# Fitting a minibinder to the helical face of a sugar transporter subunit

How can a small protein grip a surface where greasy and charged groups sit side by side? Aromatic and aliphatic side chains offer surface to bury, but their polar neighbours need new partners if they are to give up water. This is the problem posed by the target, PTS lactose/cellobiose transporter subunit IIA from Erysipelotrichaceae.

Target sequence: MEALENVSFQIISYAGSAKAKCYEALQAVKAGDFEKAELLLKEGQELFIEAHKVHTQLIQKEANNEAVTPTLLLIHAEDQLMNAEISREYLLEIIALQKEVAQLKKEK

Starting minibinder, 70 residues: SSRRERLPDASTRIGEQQEAANRVLERYLERRAAGGGEPDPEADAESARELFEIDRKTEQAERDFFEALR

Structure prediction before any mutation:
């Protein structure tokens, strides 16, 4: 494992990129481009998987009594991962509702 | 900007801030490679400050996004 800063930056990058994809997907839904939205959500999911892989390495170290001294940057990275995960959950629900609204508007 | 333009603008700003964060990571990796893997505390602190400022701007863009979504 690289330096703690490297791991922290990777988590921030993957988690933030995943969240950005989810926002872009909601914008695509509002523009009526549902195929683009689904592609963006898939890309976002893959980025979340990468963020969790890196994060799991830290958890495994602590479980093996090899814990690192946390820095503010690492704490920020943990906050960004949780923020991205929660944001994704709510954005997925909003996307589902927006698709339903769009369908109802077409039926009128 | 008009209300119709605010949602795409906010979405673009979220993406732009994430690209800025990715560039901070890239510069950090380049510095570590050039320095033989050794930390540079002052440069690393600057990178952290940049990431915290990017976070603040992202939060504002996210607020603007949902205001435009309404």
């Amino acid at each position: 494992m690289e330096a703690l800063e490297n791991v922290s930056f990777q988590i921030i990058s993957y988690a933030g990129s995943a969240k950005a994809k989810c926002y872009e997907a909601l914008q695509a839904v509002k523009a009526g481009d549902f195929e683009k939205a689904e592609l963006l959500l898939k890309e976002g999911q893959e980025l979340f998987i990468e963020a969790h892989k890196v994060h799991t390495q830290l958890i495994q170290k602590e479980a093996n009594n090899e814990a690192v001294t946390p820095t503010l940057l690492l704490i920020h990275a943990e906050d960004q991962l949780m923020n991205a995960e929660i944001s994704r959950e709510y954005l997925l629900e909003i996307i589902a509702l927006q698709k339903e609204v769009a369908q109802l508007k077409k039926e009128k | 900007s008009s209300r119709r333009e605010r949602l795409p603008d906010a979405s673009t700003r979220i993406g732009e801030q994430q690209e800025a964060a990715n560039r901070v990571l890239e510069r950090y990796l380049e510095r570590r490679a050039a320095g033989g893997g050794e930390p540079d505390p002052e440069a690393d602190a600057e990178s952290a400050r940049e990431l915290f400022e990017i976070d603040r701007k992202t939060e504002q863009a996210e607020r603007d996004f949902f205001e435009a979504l309404r």

The binder's helix 1 runs from target K30 and Q27, past target G16 and S13, to target F9 and E5. Helix 2 returns past target H76 and K19 to target Y23 and L26. Below, target residues are always labelled as such, and all others belong to the binder.

All structures and binding effects here are computed predictions, and none is an experimental finding. Each mutant is made from and compared with the current lead, the best design so far.

## The ends of helix 1

Is the R4E/Y28F mutant a poorer binder than the starting design?

Result: No, it is predicted to be a better binder, and it becomes the current lead. Y28 lies against target E5, N6 and F9 and hydrogen-bonds to the backbone of target N6. F28, lacking the hydroxyl, keeps only target E5. Position 4 has no lasting contact either way. The contacts do not explain the gain, and neither swap can be credited alone.

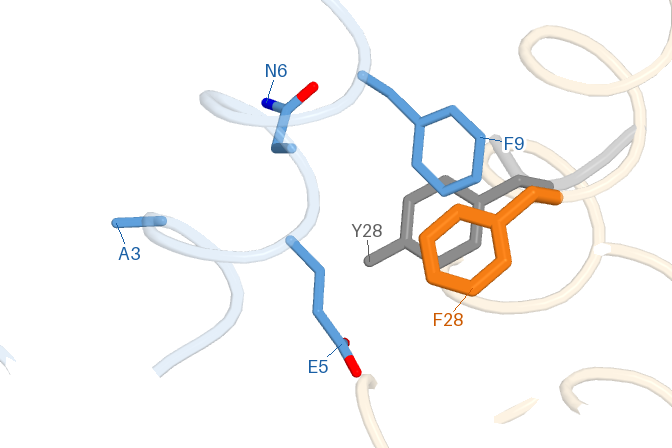
Y28F beside target E5, N6 and F9, with the old side chain gray, the new one orange and target residues blue. The close-ups each come from a single predicted structure, whose polar contacts are dashed; the text follows the consensus of the predictions, so the two can differ.

Would S11T/G15N/R63A be preferred over the current lead?

Result: Yes, it is modelled to bind better, and all three swaps carry forward. S11 rests against target Q27, whereas T11 also hydrogen-bonds to it and reaches target E24. G15 grazes target A20, and N15 brushes target E24 too. Position 63 stays unengaged. A closer polar fit may explain the gain, though no swap is isolated.

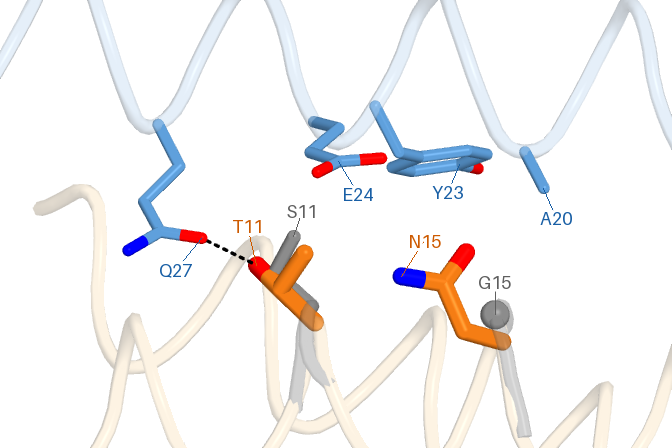
S11T and G15N near target A20, Y23, E24 and Q27.

## Both helices, around target G16, Y23 and K30

Does Q18T/F65L cost anything in binding?

Result: Yes, much of the predicted binding is lost, and the current lead stays. Q18 lies over target G16 and S17, while F65 on helix 2 meets target Y23 and L26. The mutant cannot be placed reliably on the target, and either swap could be responsible.

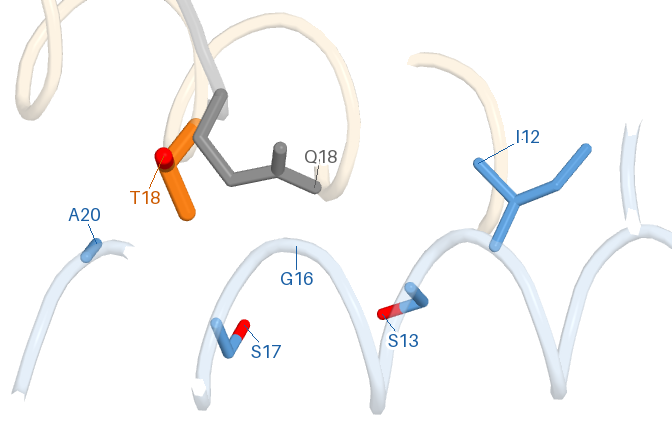
Q18T near target S13, G16, S17 and A20.

What is the verdict on R32V/E62R/L69Y?

Result: Unfavourable, with far weaker predicted binding. In the current lead, R32 forms a salt bridge with target E5, E62 forms another with target K19, and L69 sits against target L26 and K30. The mutant has no dependable bound structure. Lost charge pairing, repulsion from target K19 and crowding by tyrosine are all possible causes.

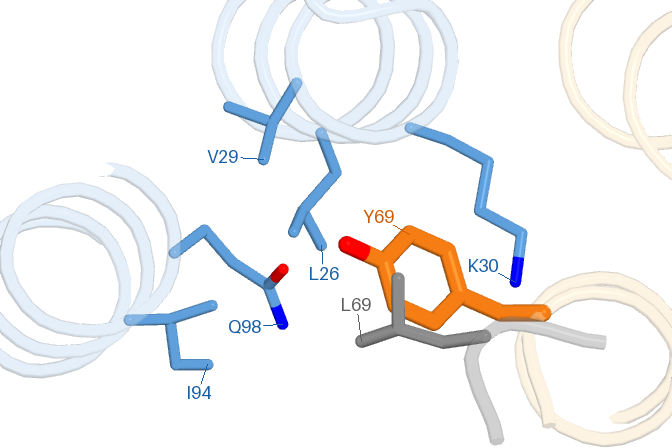
L69Y near target L26, K30 and I94.

Does L7M/T11I/L29R improve affinity for the target?

Result: No, computed affinity drops sharply. Beforehand, L7 touches target Q27 and K30, T11 hydrogen-bonds to target Q27, and L29 covers target E5 and F9. Isoleucine lacks threonine's hydroxyl, and arginine puts charge where leucine was. Either might hurt, but the mutant's placement is too uncertain to tell.

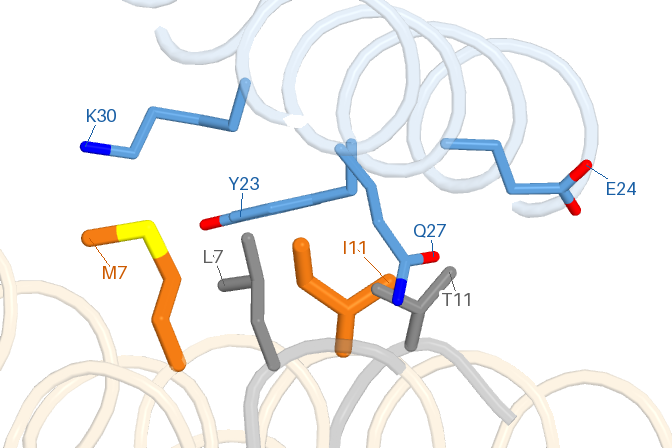
T11I and L7M near target Y23, E24, Q27 and K30.

Is Q18I/F28S/F66M a poorer binder than the current lead?

Result: Yes, it is predicted to be poorer. I18 keeps target G16 but loses target S17. S28 gives up the ring's contacts with target E5 and L73. F66 nestles among target Y23, L91 and I94, whereas M66 only skims the last. Packing thins at every changed site, so the blame cannot be assigned to one.

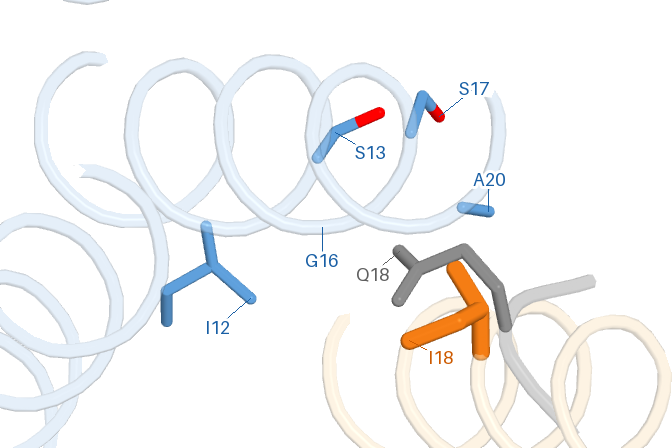
Q18I near target G16, S17 and A20.

Would I14M be preferred for engaging the target?

Result: No, the current lead is expected to bind better. I14 touches target A20 and Y23, while M14 keeps only the tyrosine. Contacts also shift farther away, notably around target F9. Branched isoleucine probably fills this spot better than flexible methionine.

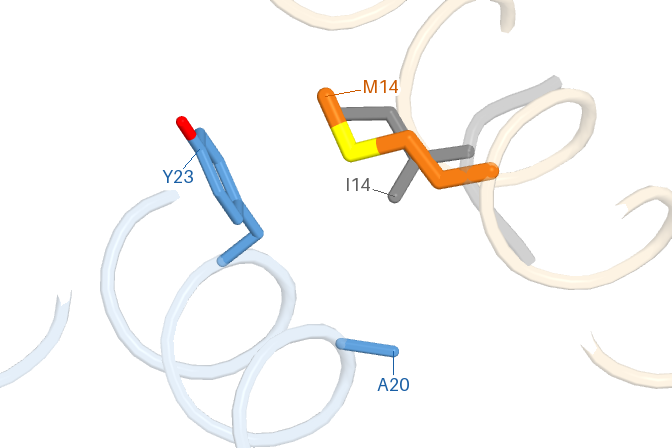
I14M beside target A20 and Y23.

Does P8N/Q18Y/N22L cost any binding?

Result: Yes, the predicted loss is large, and no trustworthy complex emerges. In the current lead, P8 touches target Q27, Q18 covers target G16 and S17, and N22 hydrogen-bonds to target S13. Leucine's side chain cannot make that bond, and tyrosine may be too bulky so near the target helix, but these effects are not separated.

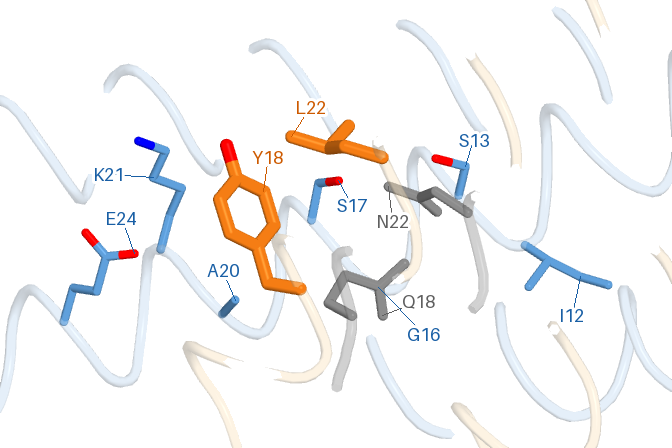
Q18Y and N22L near target S13, G16, S17 and A20.

What is the verdict on F65N?

Result: Unfavourable, with much weaker modelled binding. The F65 ring lies against target Y23 and L26, and with asparagine there the binder finds no convincing position. A small polar amide is probably a poor partner for this greasy patch.

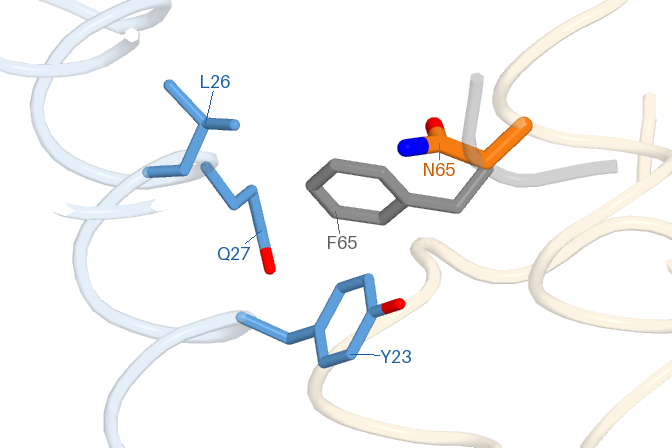
F65N, laid onto the earlier design's pose, near target Y23, L26 and Q27.

Does F65V improve the binder's affinity?

Result: No, predicted affinity is about steady, and the current lead keeps F65. Valine retains target Y23 but loses target L26, and F66 slips off target L91. Set beside F65N, this suggests that nonpolar character matters more here than an aromatic ring.

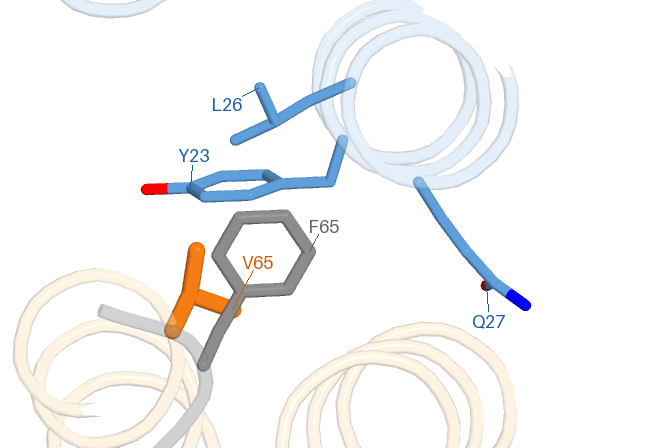
F65V near target Y23, L26 and Q27.

Is Q18D a poorer binder than the current lead?

Result: No, it is predicted to be roughly equivalent, and Q18 stays. Aspartate leaves target G16, touches target A20, and hydrogen-bonds to the side chain and backbone of target S17. Contacts around target F9 rearrange too. The new bonds may only repay the cost of stripping water from a charged group.

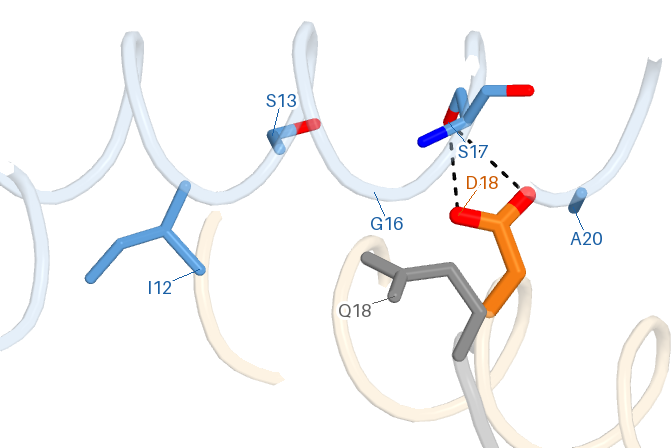
Q18D near target G16, S17 and A20.

## The target F9 patch and the target Y23 to K30 stretch

Would L25P be preferred over the current lead?

Result: Yes, it is computed to bind better and is carried forward. L25 touches target F9 and I12, while P25 keeps only the former. V24 and F28 replace E26 and L29 against target F9, and N22 gains a hydrogen bond to target S17. Proline usually disrupts helices, but here a local adjustment may seat its neighbours better around the ring.

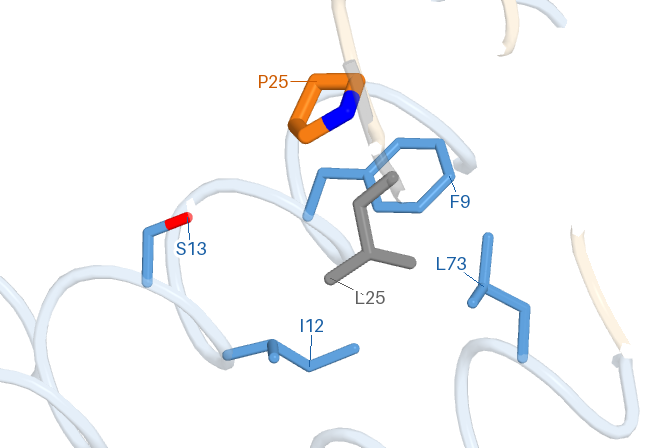
L25P near target F9, I12, S13 and L73.

Does L69A cost anything in binding?

Result: Yes, predicted binding falls a long way. Like leucine, alanine touches target K30, and it even adds a backbone hydrogen bond to it, while new contacts appear at target N6 and F9. The contacts do not explain the loss, although alanine offers much less nonpolar surface to bury.

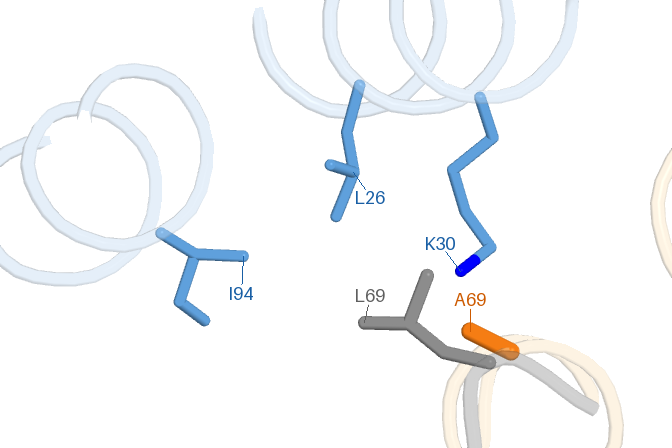
L69A near target L26, K30 and I94.

What is the verdict on I14V?

Result: Unfavourable, with weaker predicted binding. Valine meets target A20 and Y23 just as isoleucine does, so no partner is lost. Being one carbon smaller, it may fit less snugly. Together with I14M, this suggests a preference for isoleucine's particular shape.

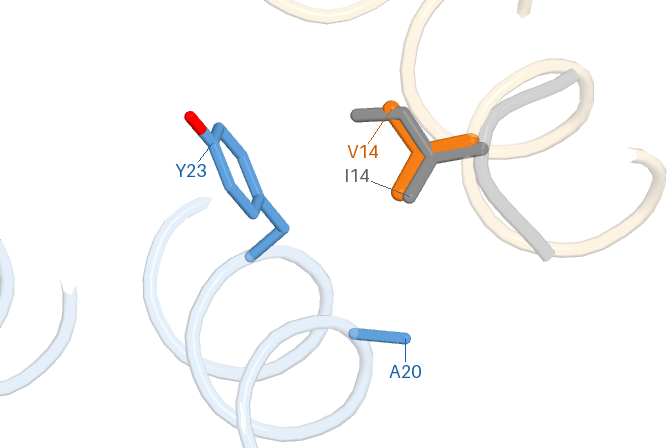
I14V beside target A20 and Y23.

Does L69D improve affinity for the target?

Result: No, modelled affinity drops steeply. Aspartate stays against target K30 and adds a salt bridge to it, and N15 gains a hydrogen bond to target E24. However, L7 loses target Q27 and F66 loses target L91. As with L69A, leucine's nonpolar bulk seems to be missed, and the charge pair does not compensate.

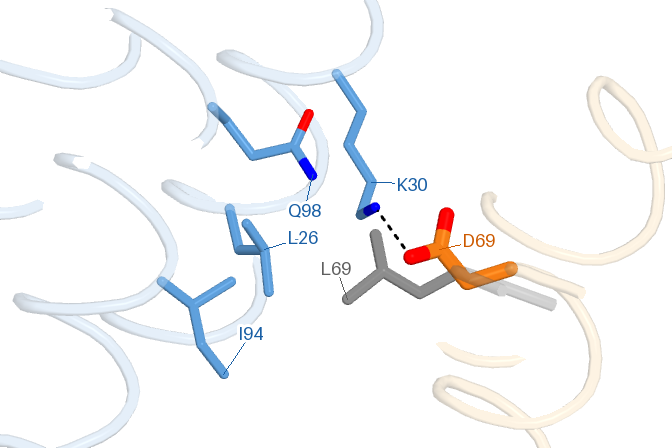
L69D near target L26, K30, I94 and Q98.

Is S47T a poorer binder than the current lead?

Result: No, it is predicted to be better, and it becomes the current lead. S47 on helix 2 has no lasting target contact, while T47 just reaches target F9. F28 and L29 pick up target M1, and N15 hydrogen-bonds to target E24, though N22 loses its bond to target S17. With so light a direct touch, the added methyl may act indirectly.

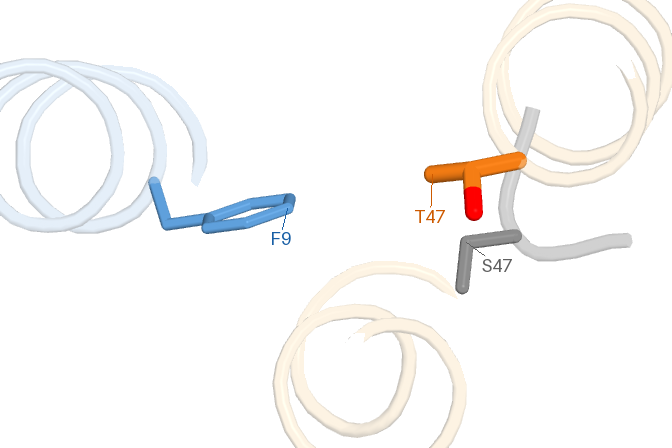
S47T beside target F9.

Would F66R be preferred for engaging the target?

Result: No, the current lead is predicted to bind better and is retained. F66 fits among target Y23, L91 and I94, whereas arginine merely brushes the tyrosine. Contacts with target M1 also disappear. A flexible, charged side chain probably cannot replace the ring in this hydrophobic hollow.

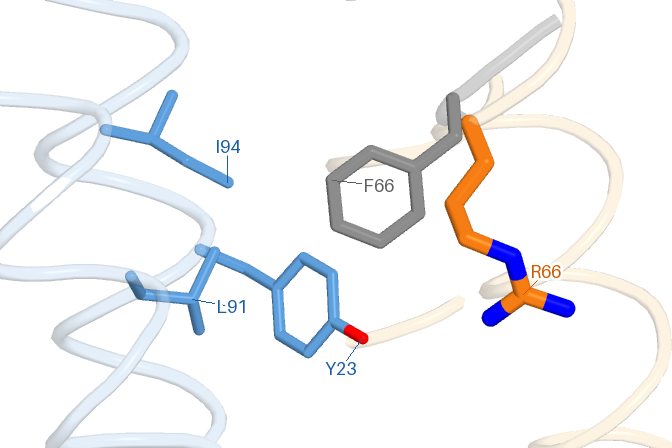
F66R near target Y23, L91 and I94.

## The whole interface

The best design carries R4E/S11T/G15N/L25P/Y28F/S47T/R63A. It is predicted to bind far better than the start, with a confidently modelled interface.

Final sequence: SSREERLPDATTRINEQQEAANRVPERFLERRAAGGGEPDPEADAETARELFEIDRKTEQAEADFFEALR

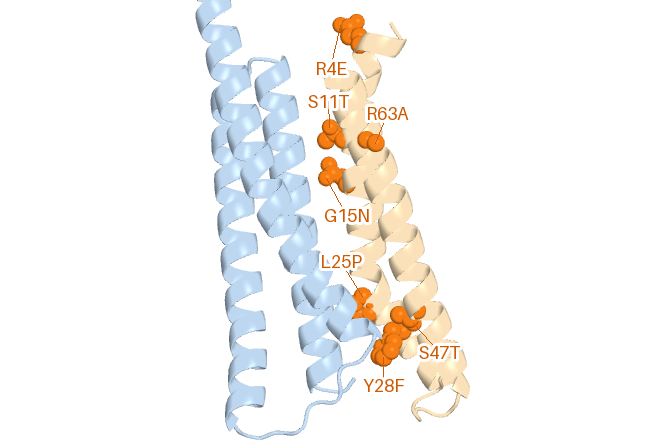
The final complex, with the target pale blue, the binder pale orange and side chains that differ from the start as orange spheres.

What does this target want from a binder?

The predictions favour nonpolar cover around target Y23 and its neighbours. That means isoleucine at 14, phenylalanine at 66, leucine at 69, and a hydrophobic residue at 65, where valine does about as well as phenylalanine. At the other end, they favour V24, P25 and F28 gathered around target F9, with T47 close by.

The favoured design also gives polar target groups matching partners. T11 hydrogen-bonds to target Q27, N15 to target E24, N22 to target S13, and D55 to target H76 and Q80. R32 and E62 form salt bridges with target E5 and K19, respectively. None of these positions is tested alone. Position 18 accepts glutamine or aspartate.

The predictions argue against asparagine at 65, arginine at 66, alanine or aspartate at 69, and even conservative changes to methionine or valine at 14. They also discourage trading a well-seated hydrophobic side chain for an extra hydrogen bond or salt bridge.